# A nanobody at the strand and loops of a Streptomyces toxin domain

A phenylalanine on an exposed β-strand marked this site on a polymorphic toxin type 24 domain-containing protein from Streptomyces. All structures and binding outcomes here were computed, and none came from an assay.

Target, possibly one domain of the protein: MPWCGIDLSSATPHSGRFPNSAKPNEVLVRGKHDGSVTAYAVYDDQGLPIKRVDVDPDSKPHGGVPAPHVLETTRNVNPKTGQTFLTWKKMPRPARPDELPQ

Starting nanobody: QVQLVESGGGLVQAGASLRLSCAASGSTFSSNVERMGWYRQAPGKQRELVAAINVRSGSTNYADSVKGRFTISRDRAKNMVYLQMNSLKPEDTAVYYCNFIRPGEDRIILSWGQGTQVTVSS

Modelled complex:
């Protein structure tokens, strides 16, 4: 019996769009009325987003990649100004088994 | 482009107070800032969030290690954000950085100051 999958029991419920910042190391979870998880977002130790996992297999594919899939950020620096920014990768990847709810 | 400048750091004894200030400069500092915050970095450690204020809601968030001792606030008229640091401890020793987050097209834009040193001696 694998303990594969993420434990979302401590995650904070959230409705609507996931925000551009949250508490450090926070996980926000979105679900249906029946309690099933449809998506969650993971935030780093600076409260900035790392990834969004669209869990529901009925979710819309992104870039031809069906759910469950993961949208990730990258950290970038403008070479002329030194300004830091996070960009969401345009192409999602399939979710790994350890990224799906238990 | 927004430049952030921190001030108010220094060397103090344990138990003392300091007030850090962060001034935003630049003609285009707009109302689209989503979060203003203070981070700190001690030697050999990663930068950590100390306090943040959500611009729209006014909600504040604090690291557990500073709750009850530090207070973040802002002055909308002066484009200033502050960190009142009371009951300072040696473990509060760090470089303190101001940070603003705003949305851009398909991105999250971070503005950082250059930092101000806070040193708390026992």
């Amino acid at each position: 019996m694998p303990w594969c999958g993420i434990d979302l029991s401590s995650a904070t419920p959230h409705s609507g769009r996931f925000p551009n910042s949250a508490k450090p190391n926070e996980v926000l979870v979105r679900g249906k009325h029946d309690g099933s998880v449809t998506a969650y977002a993971v935030y780093d130790d600076q409260g900035l987003p790392i990834k969004r996992v669209d869990v529901d297999p009925d979710s819309k594919p992104h870039g031809g990649v069906p759910a469950p899939h993961v949208l990730e950020t990258t950290r970038n620096v403008n070479p002329k100004t030194g300004q830091t920014f996070l960009t969401w990768k345009k192409m999602p990847r399939p979710a790994r088994p350890d990224e799906l709810p238990q | 482009q927004v430049q952030l400048v921190e001030s108010g750091g220094g060397l103090v004894q344990a138990g003392a107070s300091l007030r850090l200030s962060c001034a935003a400069s630049g003609s285009t500092f707009s109302s689209n800032v989503e979060r203003m915050g203070w981070y700190r970095q001690a030697p050999g450690k990663q930068r950590e969030l100390v306090a943040a204020i959500n611009v729209r809601s006014g909600s504040t968030n604090y690291a557990d290690s500073v709750k009850g001792r530090f207070t973040i606030s802002r002055d909308r008229a002066k484009n200033m954000v502050y960190l009142q640091m009371n009951s300072l401890k040696p473990e509060d020793t760090a470089v303190y950085y101001c940070n603003f987050i705003r949305p851009g097209e398909d991105r999250i834009i971070l503005s950082w100051g250059q930092g101000t040193q806070v040193t708390v001696s026992s």

Residues were numbered sequentially along each chain, without an antibody scheme. The binder's CDR3 lay along the strand, where Ile108 and Leu110 formed backbone hydrogen bonds with target Leu86 and Thr84, on either side of that phenylalanine, Phe85. CDR1 reached the target loops carrying Asn20, Ser21 and Gln46. Each mutant was built on the current lead, initially this design, and compared with it.

## CDR3 along the target strand

Replacing isoleucine 109 with tryptophan left the nanobody a far weaker predicted binder. Ile109 had rested against target Gln83, between the two strand-pairing residues. The mutant had no reliable pose, so any crowding by the indole remained conjecture.

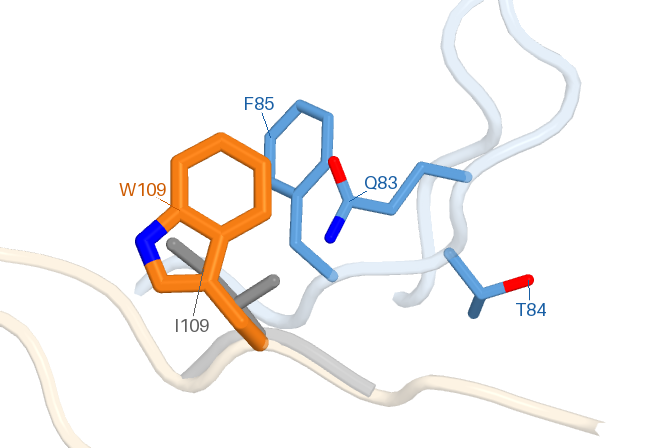
Isoleucine 109 to tryptophan, with the old side chain gray, the new one orange, and target Gln83, Thr84 and Phe85 blue. Only one of the repeated predictions is pictured each time, with dashes for its possible hydrogen bonds; the discussion ignores those that don't recur across predictions.

In our computational screen, arginine 107 to leucine was predicted to weaken binding greatly. Arg107 had lain against target Phe85, and the mutant could not be placed with confidence. A long side chain with a polar tip may have suited that ring better than branched leucine.

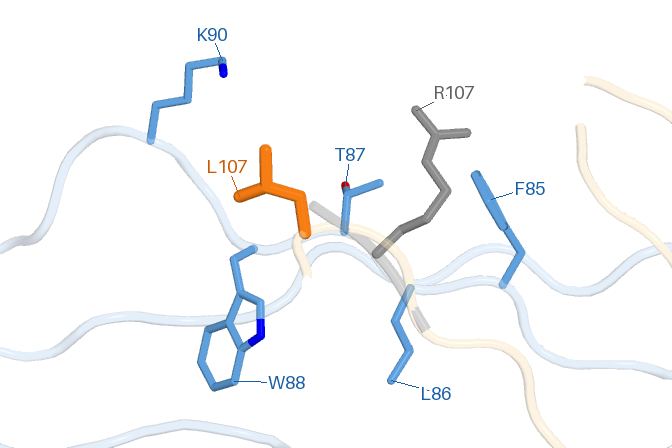
Arginine 107 to leucine, beside target Phe85, Leu86, Thr87 and Trp88.

It seemed that isoleucine 109 to phenylalanine left predicted affinity much lower. As with tryptophan, an aromatic ring replaced the aliphatic contact with target Gln83, and no dependable complex emerged.

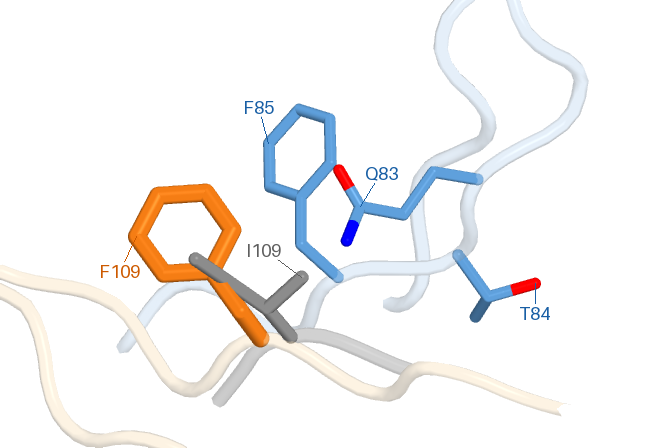
Isoleucine 109 to phenylalanine, near target Gln83, Thr84 and Phe85.

Together, glutamate 34 to glutamine, aspartate 106 to phenylalanine, arginine 107 to methionine and isoleucine 108 to leucine likely made a far looser binder, as modelled. Binder Glu34 had hydrogen-bonded to target Asn20, Ile108 had touched target Asn20 and Pro49, and Arg107 had met target Phe85, while Asp106 only grazed the strand. The pose became uncertain, and no single replacement could be blamed.

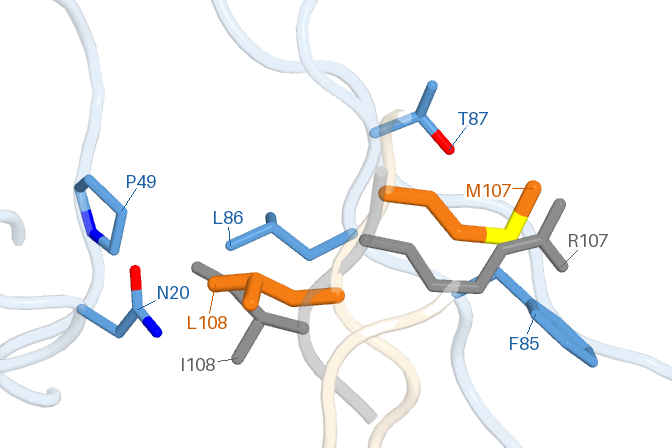
Isoleucine 108 to leucine and arginine 107 to methionine, with target Asn20, Pro49 and Phe85.

The mutant with isoleucine 109 to leucine was expected to bind far less avidly than the current lead. Even this isomer gave no trustworthy pose, so bulk beside target Gln83 could not be the whole explanation. Isoleucine's β-branching favors an extended backbone and may have supported the strand pairing.

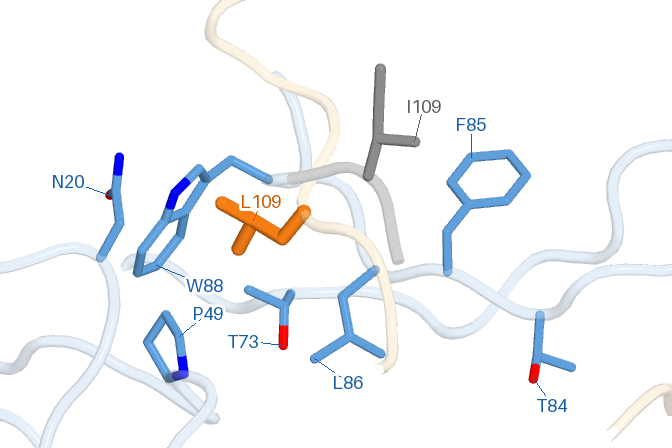
Isoleucine 109 to leucine, with target Thr84, Phe85 and Leu86.

## CDR1 and the strand-pairing residues

Changing glutamate 34 to aspartate, arginine 35 to phenylalanine, isoleucine 108 to threonine and isoleucine 109 to methionine left a much weaker predicted binder. Phenylalanine's side chain could not supply binder Arg35's hydrogen bond to the backbone of target Gln46, and both isoleucines along the strand were gone. No firm pose remained, and the effects could not be separated.

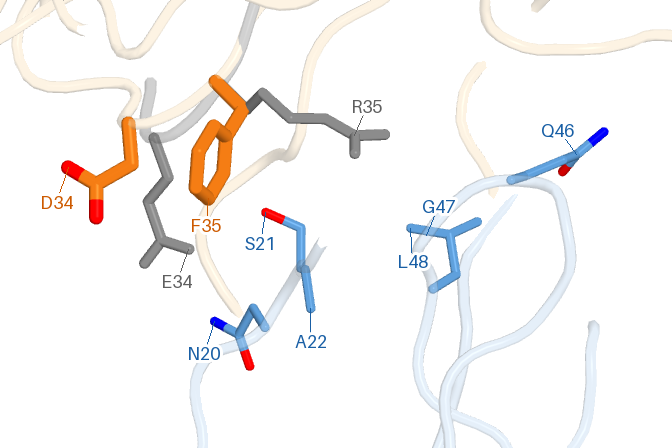
Arginine 35 to phenylalanine and glutamate 34 to aspartate, laid onto the earlier pose near target Asn20, Ser21 and Gln46.

Leucine 110 to serine was predicted in our screen to weaken binding sharply. Leu110 had nestled against target Leu48, Thr84 and Phe85. The mutant found no convincing placement, plausibly because small, polar serine could not cover that largely hydrophobic patch.

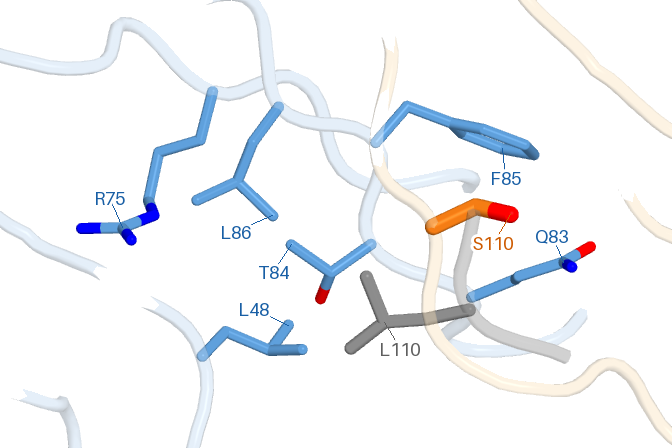
Leucine 110 to serine, beside target Leu48, Thr84 and Phe85.

Isoleucine 108 to tyrosine appeared to leave computed affinity far lower. Ile108 had fitted against target Asn20 and Pro49 while its backbone paired with target Leu86. A phenol ring may have been too large there, although the pose was too uncertain to show it.

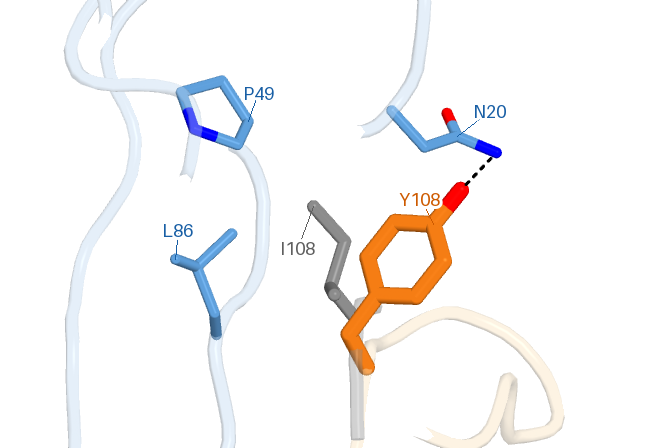
Isoleucine 108 to tyrosine, with target Asn20, Pro49 and Leu86.

Glutamate 34 to methionine with asparagine 61 to serine likely made the modelled binding much looser. Methionine lacked the carboxylate that had bonded to target Asn20, whereas Asn61 in CDR2 had only brushed target Lys23 and Pro24. Position 34 was thus the likelier cause, but neither replacement was isolated and the pose was unresolved.

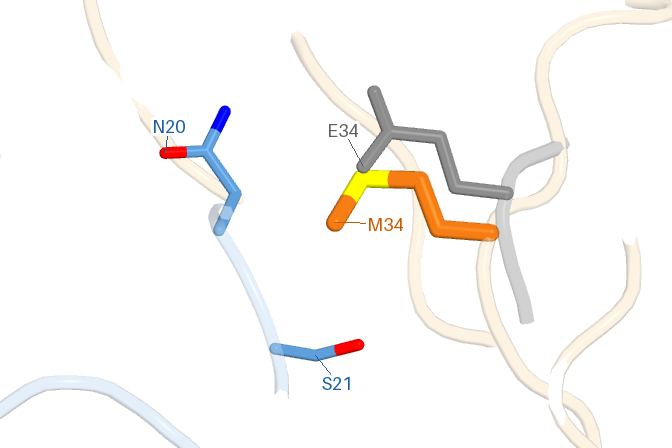
Glutamate 34 to methionine, near target Asn20 and Ser21.

With glutamate 34 to methionine and arginine 35 to asparagine, the nanobody was expected to bind far less avidly. Both CDR1 side chains that had hydrogen-bonded to the target, at Asn20 and Gln46, were replaced, and no credible pose resulted. Asparagine can donate hydrogen bonds but may have lacked arginine's reach.

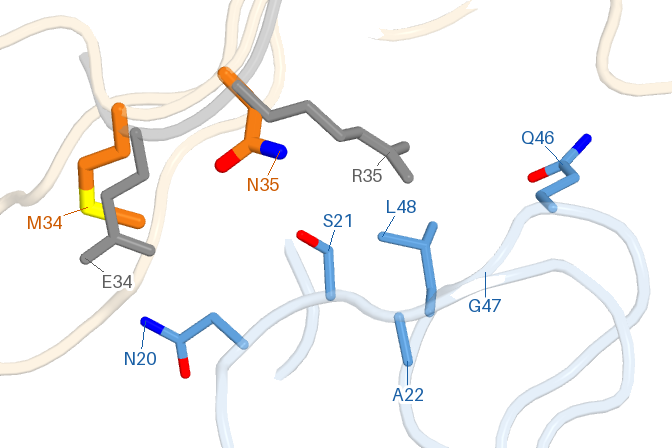
Arginine 35 to asparagine and glutamate 34 to methionine, laid onto the earlier pose beside target Asn20, Ser21 and Gln46.

Isoleucine 109 to glycine with leucine 110 to phenylalanine left a far weaker binder in the prediction. Glycine removed the side chain touching target Gln83 and perhaps loosened the strand, while phenylalanine enlarged the one facing target Leu48. No reliable complex was available to test either idea.

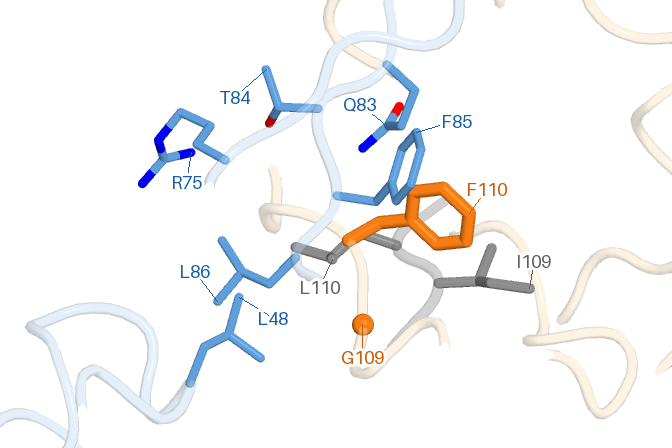
Leucine 110 to phenylalanine and isoleucine 109 to glycine, with target Leu48, Gln83 and Phe85.

## Around the target's Asn20 loop

Our screen predicted that proline 103 to leucine strengthened binding. Pro103 in CDR3 had scarcely reached target Asn20, whereas leucine settled against it. Elsewhere, binder Leu110 gained contact with target Gln46 as binder Tyr39 stopped packing there, and binder Ser111 formed a hydrogen bond to target Gln83. Longer reach and release of proline's backbone constraint may both have helped. This mutant became the current lead.

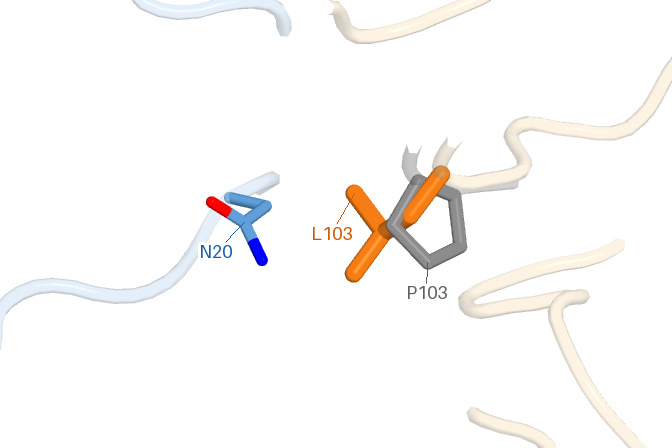
Proline 103 to leucine, beside target Asn20.

Arginine 35 to serine seemed to leave predicted affinity much lower. Arg35 had hydrogen-bonded to the backbone of target Gln46, a span serine was probably too short to bridge. Made alone, this replacement was enough to erase confidence in the pose.

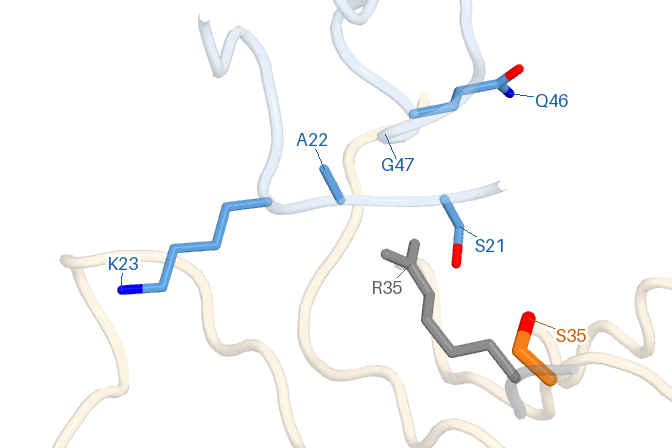
Arginine 35 to serine, near target Ser21, Gln46 and Gly47.

Arginine 35 to leucine, leucine 103 to tryptophan, aspartate 106 to glutamine and arginine 107 to tryptophan likely made a far looser binder, by computation. The donor to target Gln46 was gone, and bulky indoles replaced the side chains touching target Asn20 and Phe85. No settled pose emerged, and losing binder Arg35 might alone have accounted for that.

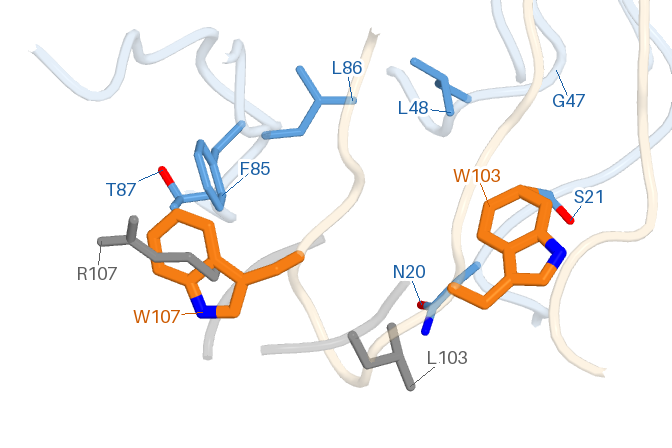
Arginine 107 to tryptophan and leucine 103 to tryptophan, with target Asn20, Ser21 and Phe85.

The mutant with glutamate 34 to aspartate and arginine 102 to phenylalanine was expected to bind more avidly than the current lead. The shorter acid hydrogen-bonded to target Ser21 instead of Asn20. Binder Arg102 had skimmed target Gln83, and Phe102 made no lasting contact, so contacts did not explain its share, if any. Both were carried forward. Asp34 had earlier appeared in a losing mutant, a reminder that a combination cannot condemn each member.

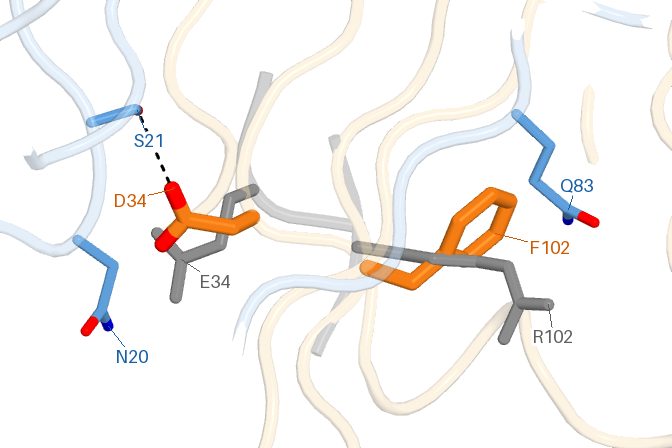
Glutamate 34 to aspartate and arginine 102 to phenylalanine, with target Asn20, Ser21 and Gln83.

## CDR2 and the flanks of CDR3

Threonine 28 to leucine, asparagine 54 to tryptophan, glutamate 105 to glycine and arginine 107 to glutamine left a stronger predicted binder. Asn54 in CDR2 had hardly met target Ser21, but Trp54 hydrogen-bonded to it and lay against target Ala22 and Lys23, as suits a broad ring bearing an NH donor. Binder Gln107 kept the contact with target Phe85, suggesting that positive charge was dispensable there.

Binder positions 28 and 105 had no steady contacts before or after, and Leu110 lost its packing against target Thr84. Trp54 offered the most visible explanation but was never tested alone. All four replacements entered the current lead.

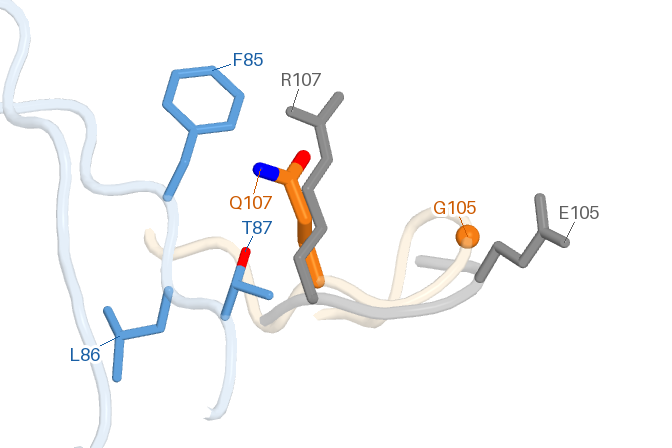
Arginine 107 to glutamine and glutamate 105 to glycine, with target Phe85, Leu86 and Thr87.

It seemed that asparagine 61 to leucine, leucine 103 to isoleucine, leucine 110 to tyrosine and serine 111 to leucine left predicted affinity lower. Binder Ile103 still touched target Asn20, and Tyr110 kept the backbone pairing while adding packing on target Thr84. However, binder Leu61 only grazed target Lys23, where asparagine had packed. At target Gln83, binder Leu111 offered packing in place of serine's hydrogen bond, and Ile109 lost contact. These losses may have outweighed the gain, and the mutant was set aside.

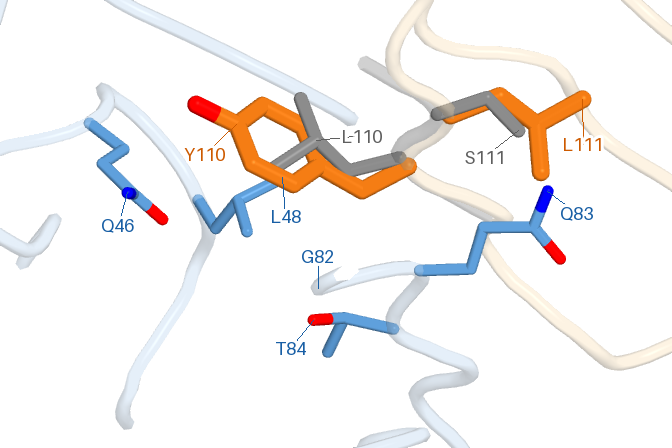
Leucine 110 to tyrosine and serine 111 to leucine, with target Gln46, Leu48, Gln83 and Thr84.

With tryptophan 54 to phenylalanine, isoleucine 101 to threonine, isoleucine 108 to asparagine and isoleucine 109 to lysine, the nanobody was expected to bind far less avidly. It adopted a different pose, with binder Phe54 against target Asp7 and Gln102. Binder position 101 lost target Ser21 and Leu48, position 109 lost target Gln83 and Phe85, and Asn108, no longer strand-paired, merely brushed target Ile50. Making three hydrophobic residues polar probably undermined the original interface.

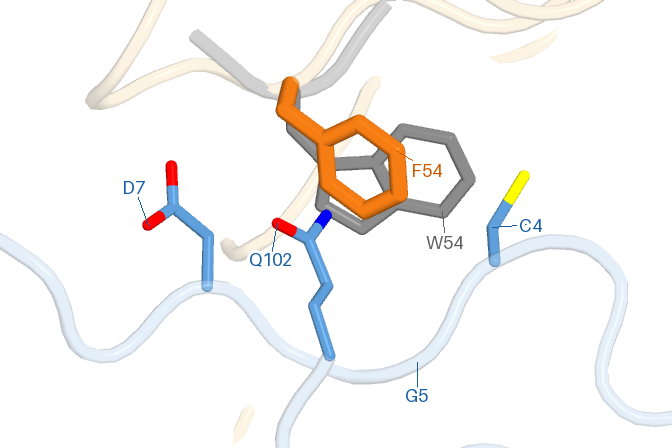
Tryptophan 54 to phenylalanine, with the old binder laid onto the new pose near target Asp7 and Gln102.

## The whole interface

The best design, predicted to bind far better than the start, carried Leu28, Asp34, Trp54, Phe102, Leu103, Gly105 and Gln107.

Final nanobody: QVQLVESGGGLVQAGASLRLSCAASGSLFSSNVDRMGWYRQAPGKQRELVAAIWVRSGSTNYADSVKGRFTISRDRAKNMVYLQMNSLKPEDTAVYYCNFIFLGGDQIILSWGQGTQVTVSS

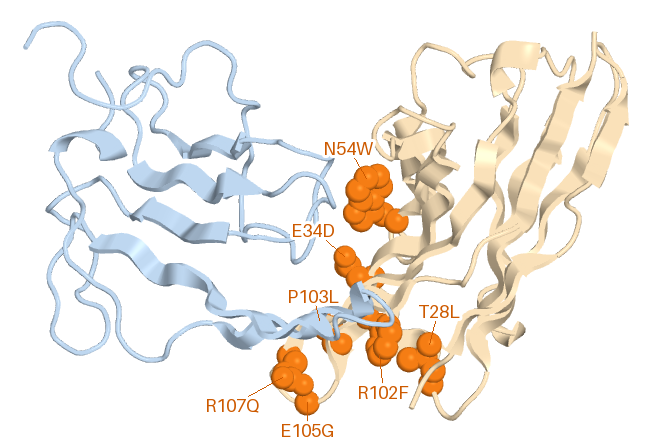
The final complex, with the target pale blue, the binder pale orange and side chains that differ from the start as orange spheres.

The predictions favored an aliphatic CDR3 strand, Ile108, Ile109 and Leu110, paired with the backbone of target Thr84 and Leu86. Binder Ile101 and Leu110 covered target Leu48. On the flanks, the favored designs had glutamine or arginine at binder position 107 against target Phe85, and a small hydroxyl side chain at 111 for target Gln83.

At the loops, the predictions favored binder Arg35 as a long donor to the target's Gln46 backbone, and leucine at 103 against target Asn20. An acid at binder position 34 and tryptophan at 54, both bonding to target Ser21, were supported only in combinations. The changes to avoid, by these predictions, were replacing binder Arg35 or Ile109, putting leucine at 107, and introducing aromatic or small polar side chains at 108 to 110.